# Substitutions in a minibinder against a Bacillaceae nucleotidyltransferase domain-containing protein

The surface this minibinder covers is the edge of a β-sheet, flanked by helices and loops rich in nonpolar side chains. It belongs to a nucleotidyltransferase domain-containing protein from Bacillaceae, and the 67-residue binder lays its second strand alongside it. All structures and binding effects here are computed predictions, not experimental findings.

Target sequence: MSRHELRDHNLPKERDKLLQCILNDLTNDPDVLGIYLGGSLAKGNYDRYSDIDLHIIVSPESRNEFIRNKCVRPRKWGTVLFFEGHPSTPVIVSHFDCFVKVDTFYKEPGELTPLSLAVWIESTL

Starting binder: RRRFRFEVPAALLVPVAEIRERIKGMSDEEAVRYLREYEERQRRRIESSGLSYDDYPVPTFYLFVDN

Structure prediction before any mutation:
Amino acid sequence: MSRHELRDHNLPKERDKLLQCILNDLTNDPDVLGIYLGGSLAKGNYDRYSDIDLHIIVSPESRNEFIRNKCVRPRKWGTVLFFEGHPSTPVIVSHFDCFVKVDTFYKEPGELTPLSLAVWIESTL
Amino acid sequence: RRRFRFEVPAALLVPVAEIRERIKGMSDEEAVRYLREYEERQRRRIESSGLSYDDYPVPTFYLFVDN
Repeated sequence: MSRHELRDHNLPKERDKLLQCILNDLTNDPDVLGIYLGGSLAKGNYDRYSDIDLHIIVSPESRNEFIRNKCVRPRKWGTVLFFEGHPSTPVIVSHFDCFVKVDTFYKEPGELTPLSLAVWIESTL
Repeated sequence: RRRFRFEVPAALLVPVAEIRERIKGMSDEEAVRYLREYEERQRRRIESSGLSYDDYPVPTFYLFVDN
């Protein structure tokens, strides 16, 4: 196996390994109701192998606590080189030392509205 | 906690709270069957609206449900 083929082979493995850590952490948190994966992990979006687009659905009463801790929790999943984001937003970008980027969005169940899904429809029509 | 995976197009509302409540009293087999039927209903809704199901990103959902 050439060096190029070995490198390409390892990038999906690093992403998948990190995703399993994320799933195991979040599955065991009683304030996490679920997640969904967008971006490069959505079916039909093939060009972003190194990114995880992670939408975490949390109980409404816990949402602010998750946002306050958004730069803490990703360190449970792996070694974070740096974060990108503003302190008060529900979004944080974590750059892991395996070169995988995780975009994390905290949402309540009520924030999964038809308007959000309609934006996706418009993008593909 | 139980973990259920399903895939639906981003084109439609996913009522996470309602789905969690509906499957809460189901066995694992019943919950999986319910979610497969839900996926098929969403496919039919998209296609009956004159849109192509295959033209949309299909996010993967994981729901975490207490026993």

Each mutant is compared with the parent sequence, meaning the best design so far. Substitutions are always in the binder.

## Pro59Leu

Q: Does Pro59Leu make the binder stick better?

A: No, predicted binding is far worse. Binder Pro59, in the second strand, only grazes target Tyr36 and Leu37, yet with leucine the binder cannot be placed reliably. Those faint contacts do not explain the loss.

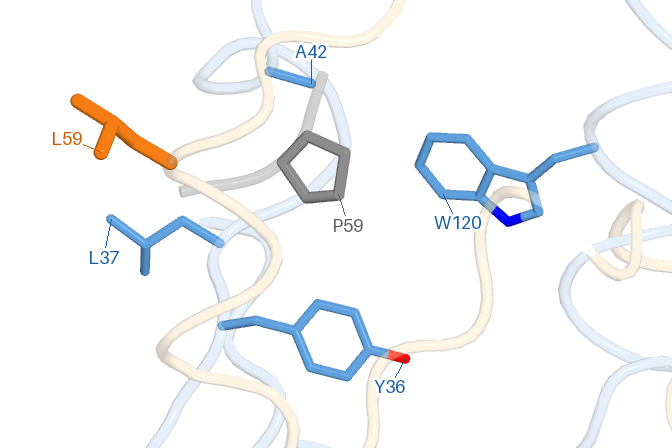
Pro59Leu laid onto the parent pose, with the old side chain gray, the new one orange, and target Tyr36, Leu37, Ala42 and Trp120 blue. Throughout, dashed lines are the polar contacts of just the one model drawn; the discussion ignores those that don't recur across predictions.

## Ala11Val

Q: Is Ala11Val worth pursuing?

A: Not for binding, which is predicted to stay about the same. The binder's loop alanine brushes target Leu117, while the larger valine rests against target Ile121 without evident benefit.

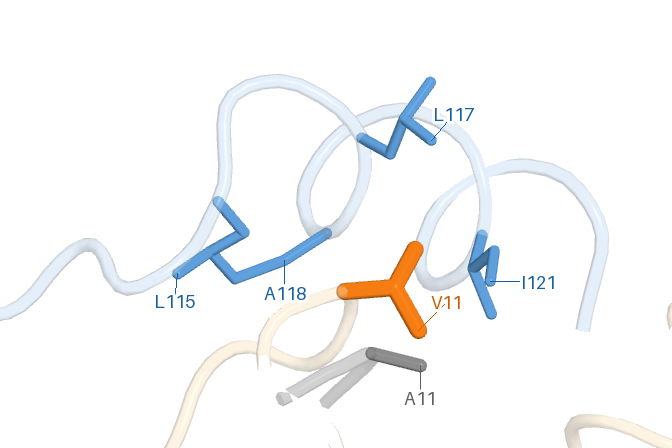
Ala11Val near target Leu117 and Ile121.

## Phe61Trp and Tyr62Trp

Q: Is Phe61Trp with Tyr62Trp an upgrade?

A: No, a large predicted downgrade. In the binder's second strand, Phe61 contacts target Tyr36, while Tyr62 nestles against target Leu23, Ile35 and Leu37 and pairs its backbone with Ile35. The mutant has no dependable pose. Tryptophan may be too bulky at either position or both.

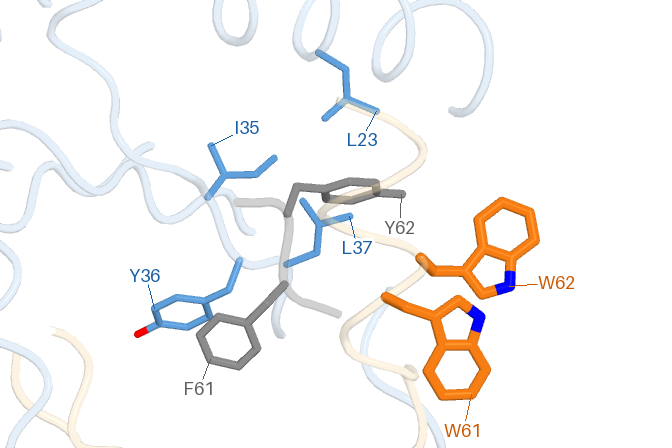
Phe61Trp and Tyr62Trp laid onto the parent pose, beside target Leu23, Ile35, Tyr36 and Leu37.

## Asp55Ser and Pro59Leu

Q: If Asp55Ser and Pro59Leu were the only differences, would binding remain the same?

A: No, it is predicted to increase, making this the new parent sequence. Binder Leu59 now lies against target Tyr36, a suitable nonpolar partner. Binder loop position 55 holds no lasting contact before or after. Since Pro59Leu alone fares badly, serine appears to change the setting in which leucine acts, though the contacts do not show how.

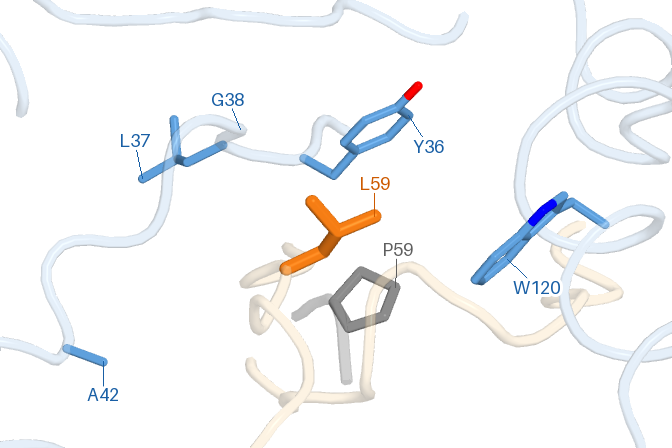
Pro59Leu among target Tyr36, Leu37, Gly38, Ala42 and Trp120.

## Arg1Gln and Val14Tyr

Q: Is binding impaired by Arg1Gln with Val14Tyr?

A: Yes, the prediction is severe impairment. Binder Arg1 lies against target Thr27 and hydrogen-bonds to the backbone of target Thr27, Asp29 and Val32; glutamine keeps only the Asp29 bond. Binder loop position 14 skims target Leu112 either way. The pose shifts, bringing binder Thr60 against target Leu37, and binder Arg20 loses its bond to target Leu33. Lost hydrogen bonding is a plausible cause, but neither substitution is isolated.

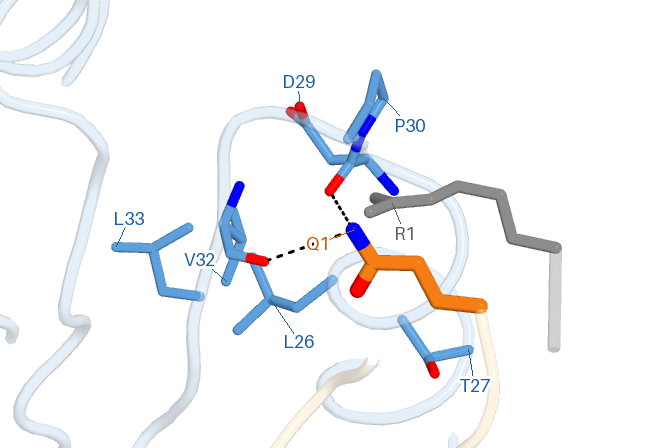
Arg1Gln beside target Thr27, Asp29 and Val32.

## Ala10Val

Q: Does Ala10Val help the binder hold its target?

A: No, modelled binding stays roughly where it is. This binder loop position trades a glancing touch on target Leu117 for packing against target Ile121, and the parent sequence stands.

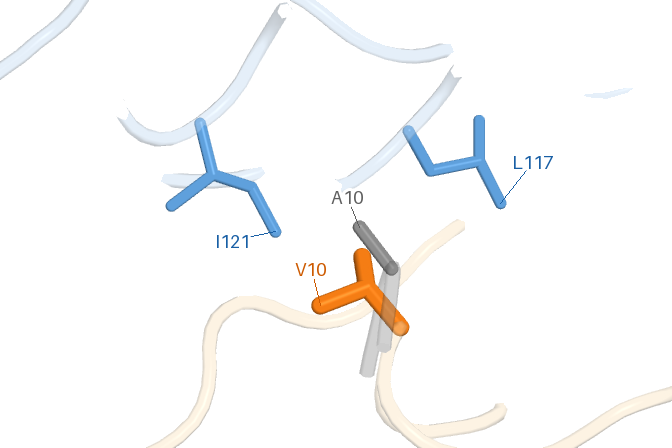
Ala10Val with target Leu117 and Ile121.

## Ala11Ile

Q: Does Ala11Ile merit following up?

A: Not for binding; the prediction is essentially unchanged. Isoleucine reaches target Val119, and binder Leu13 gains contact with target Leu112. As with valine, extra nonpolar contact from this loop seems to add little.

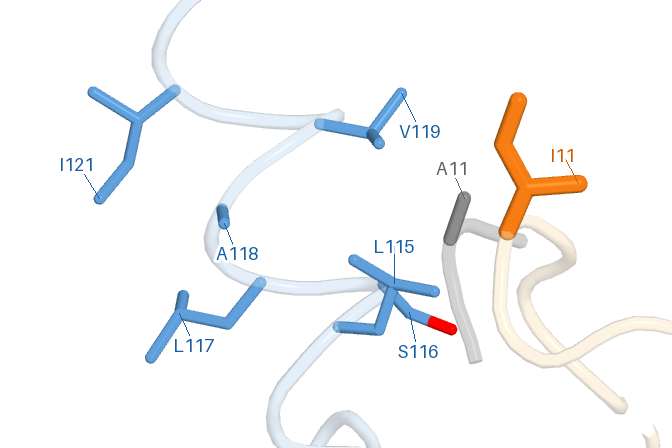
Ala11Ile near target Leu117, Val119 and Ile121.

## Arg1Ser and Phe64His

Q: Is Arg1Ser with Phe64His a step up?

A: No, it is a large step down in predicted binding. Binder Phe64, in the second strand, covers target Leu26, Thr27 and Val32 through Ile35, pairing its backbone with Leu33. No reliable pose remains. Histidine is probably too polar for that patch, and serine too short for arginine's hydrogen bonds, but their effects cannot be separated.

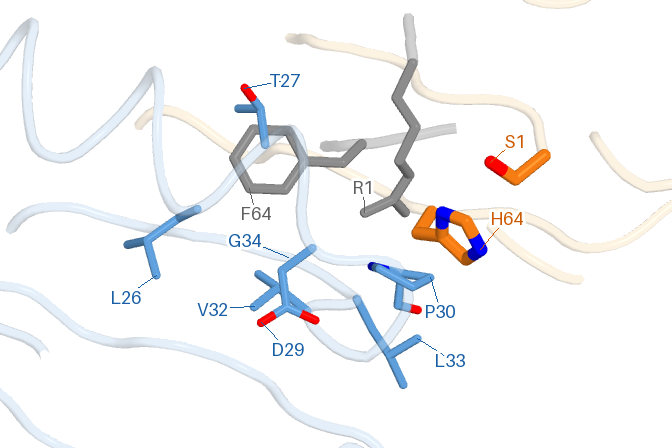
Arg1Ser and Phe64His near target Leu26, Thr27, Asp29, Val32 and Leu33.

## Arg20Ala and Leu59Pro

Q: With only Arg20Ala and Leu59Pro changed, would binding hold steady?

A: No, it is expected to decrease. Arg20, in the binder's first helix, leans on target Leu33 and hydrogen-bonds to its backbone; alanine does neither. Binder Pro59 still contacts target Tyr36, and binder Arg3 gains contact with target Leu23 and a bond to target Asn24. Losing Arg20 may be the cost, although the restored proline could contribute.

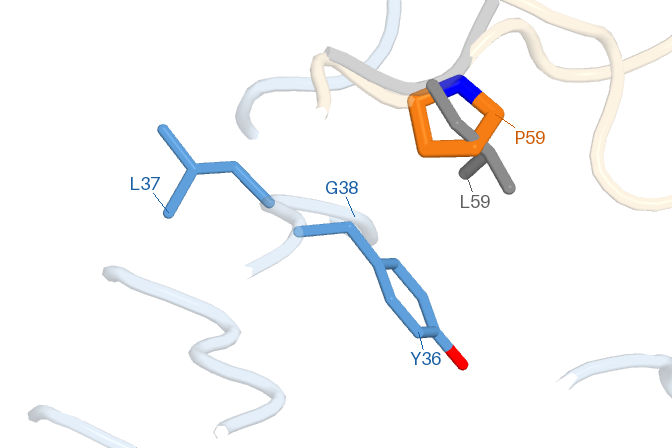
Leu59Pro beside target Tyr36, Leu37 and Gly38.

## Arg1Tyr, Arg3Asn and Phe61Thr

Q: Do Arg1Tyr, Arg3Asn and Phe61Thr together impair binding?

A: Yes, predicted binding falls sharply, and the binder's placement becomes uncertain. In the parent sequence, Arg1 bonds to the target backbone, Arg3 in the first strand bonds to target Thr27, and Phe61 meets target Tyr36. Removing long hydrogen-bond donors, an aromatic ring, or both could account for the fall.

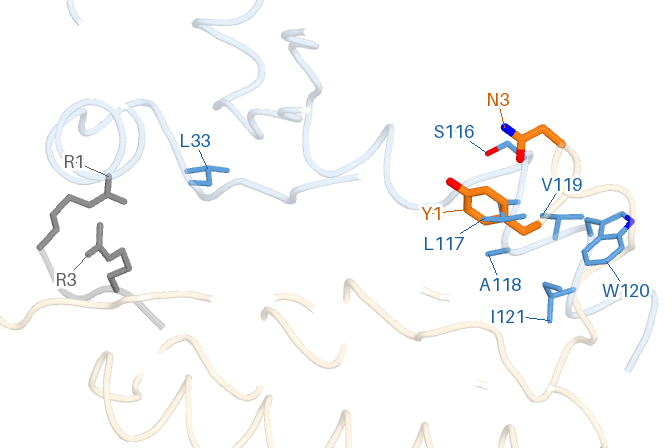
Arg1Tyr and Arg3Asn laid onto the parent pose, with target Leu33 and Ser116 through Ile121.

## Arg3Ser, Ala11Tyr and Tyr62Ser

Q: Do Arg3Ser, Ala11Tyr and Tyr62Ser make the binder stick better?

A: No, computed binding is far worse. Binder Ser62 keeps the backbone bond to target Ile35 but loses the ring's packing against target Leu23 and Ile35. Binder positions 1 and 3 both let go of target Thr27, while binder Tyr11 settles against target Leu117. Backbone pairing and the new loop contact apparently cannot offset these losses.

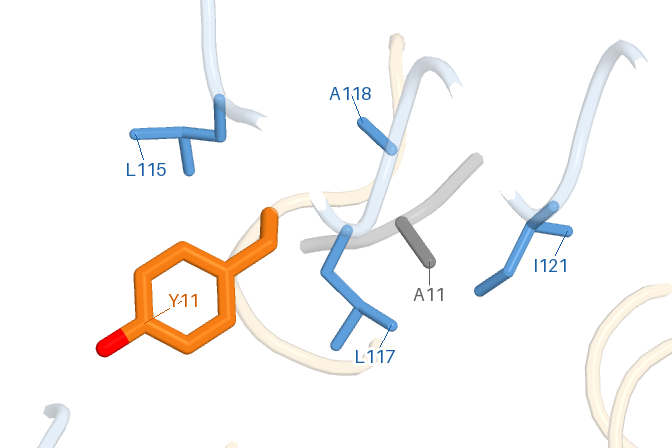
Ala11Tyr near target Leu115, Leu117, Ala118 and Ile121.

## Leu13Pro, Ala17Val and Tyr56Thr

Q: Is the mutant with Leu13Pro, Ala17Val and Tyr56Thr worth pursuing?

A: Yes, it is predicted to bind better and becomes the parent sequence. Val17, in the binder's first helix, reaches target Pro109, where alanine has no lasting contact. Binder Pro13 gives up leucine's contacts with target Thr113 and Pro114, and binder loop position 56 remains unengaged. Valine's nonpolar packing may help, as may a stiffer loop from proline, but none is tested alone.

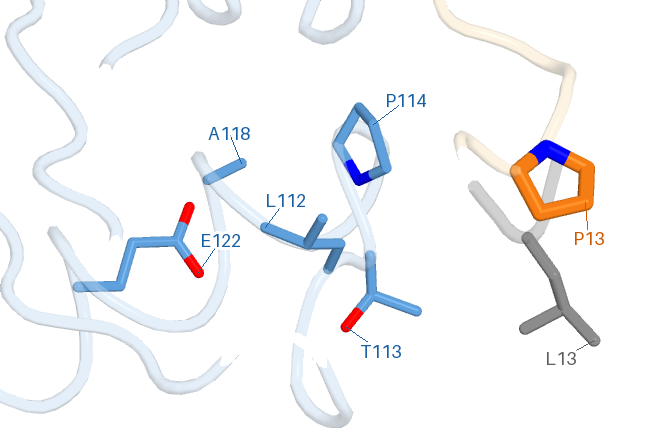
Leu13Pro near target Leu112, Thr113 and Pro114.

## Glu7Gln, Tyr53Glu and Tyr62Lys

Q: Are Glu7Gln, Tyr53Glu and Tyr62Lys an upgrade?

A: No, a steep predicted downgrade, with no trustworthy pose. Of these binder positions, only Tyr62 consistently touches the target in the parent sequence. A charged lysine against nonpolar target Leu23 and Ile35 is the likeliest problem, though the other substitutions may act indirectly.

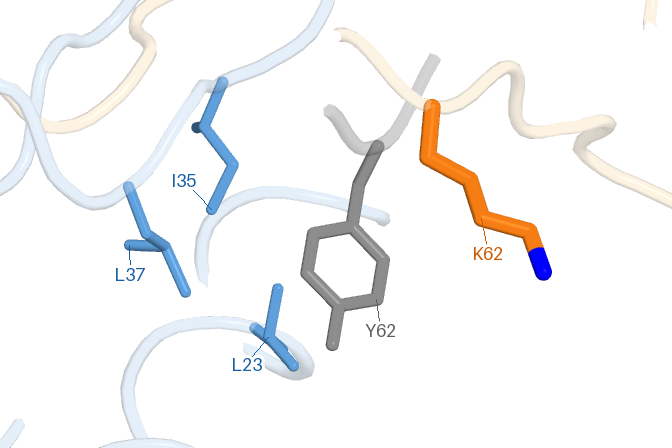
Tyr62Lys laid onto the parent pose, beside target Leu23, Ile35 and Leu37.

## Ala10Tyr, Ser55Gln and Thr56His

Q: If only Ala10Tyr, Ser55Gln and Thr56His were introduced, would binding stay the same?

A: No, it is predicted to decrease. Binder Ala10 grazes target Pro114 and Leu115, whereas tyrosine lies against target Leu41. Binder loop positions 55 and 56 have no persistent contact either way, so the contacts leave the decline unexplained.

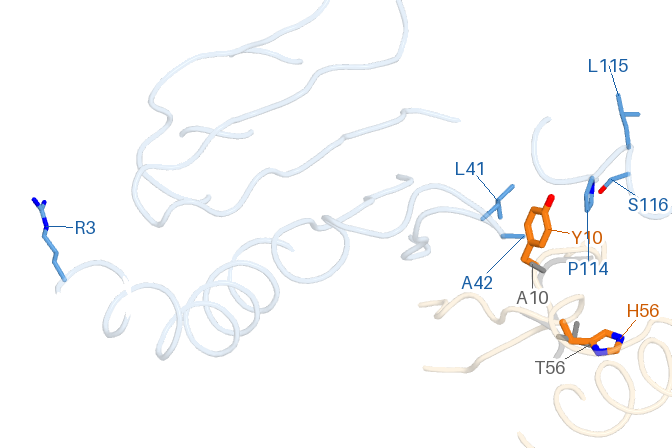
Ala10Tyr and Thr56His with the target's Arg3, Leu41, Ala42, Pro114 and Leu115.

## Glu7Thr

Q: Is binding impaired by Glu7Thr?

A: Not at all; predicted binding is enhanced, and this becomes the parent sequence. Binder Glu7, in the first strand, forms a salt bridge with target Lys43 in the starting design but has no lasting contact by now, and neither does threonine. The gains lie elsewhere: binder Tyr53 meets target Ala42, while binder Asp54 and Thr56 pair their backbones with target Lys43 and Ala42, respectively. Threonine suits β-strands and may help position that loop indirectly.

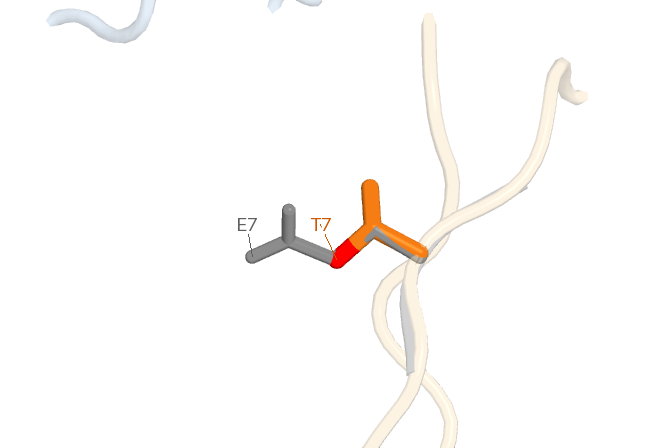
Glu7Thr, with the old binder laid onto the new pose and no target residue near enough to draw.

## Tyr62Arg and Leu63Thr

Q: Do Tyr62Arg and Leu63Thr tighten the binder's grip?

A: No, predicted binding is far worse, and no convincing pose emerges. Binder Tyr62 sits against target Leu23, Ile35 and Leu37, while its strand neighbour Leu63 only brushes target Leu33 and Gly34. Charge probably suits that nonpolar patch poorly, although Leu63Thr may also matter.

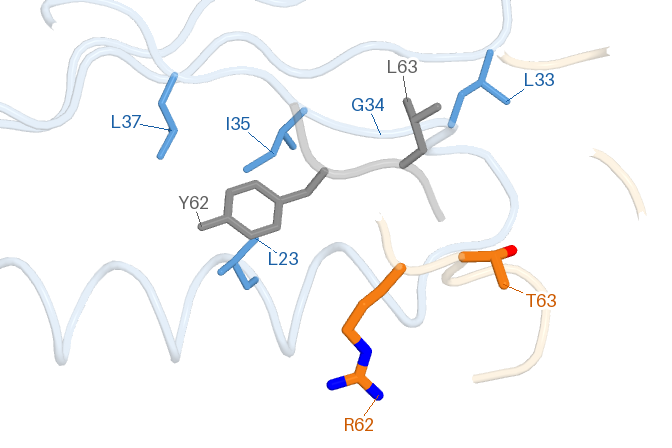
Tyr62Arg and Leu63Thr laid onto the parent pose, beside target Leu23, Leu33, Gly34, Ile35 and Leu37.

## What this target wants from a binder

The best design carries Glu7Thr, Leu13Pro, Ala17Val, Asp55Ser, Tyr56Thr and Pro59Leu, and is predicted to bind far better than the start.

Final binder: RRRFRFTVPAALPVPVVEIRERIKGMSDEEAVRYLREYEERQRRRIESSGLSYDSTPVLTFYLFVDN

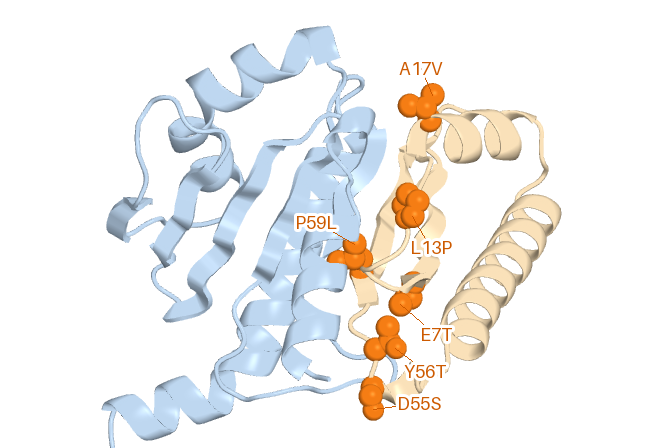
The whole final complex, with the target pale blue, the binder pale orange and side chains that differ from the start as orange spheres.

The predictions favor a binder that extends the target's sheet. Binder Val58, Thr60, Tyr62 and Phe64 pair their backbones with target Ser40, Leu37, Ile35 and Leu33, and the preceding loop continues the pairing to target Ala42 and Lys43. Aromatic and nonpolar side chains cover this edge: binder Leu59 and Phe61 on target Tyr36, Tyr62 on the patch around target Leu23, and Phe64 around target Leu26 and Val32.

They also favor long hydrogen-bond donors, namely binder Arg1, Arg3 and Arg20, facing target Thr27 through Leu33, and compact nonpolar residues, binder Val16 and Val17, facing target Ile57, Leu112 and Pro109. Binder Thr7 helps without direct contact, and Leu59 is favored only alongside Ser55.

The predictions argue against charged, small polar or oversized replacements for the binder's strand aromatics, and against removing those arginines, although this evidence comes from combined substitutions. Larger aliphatic side chains at binder positions 10 and 11 add contact but no clear predicted affinity.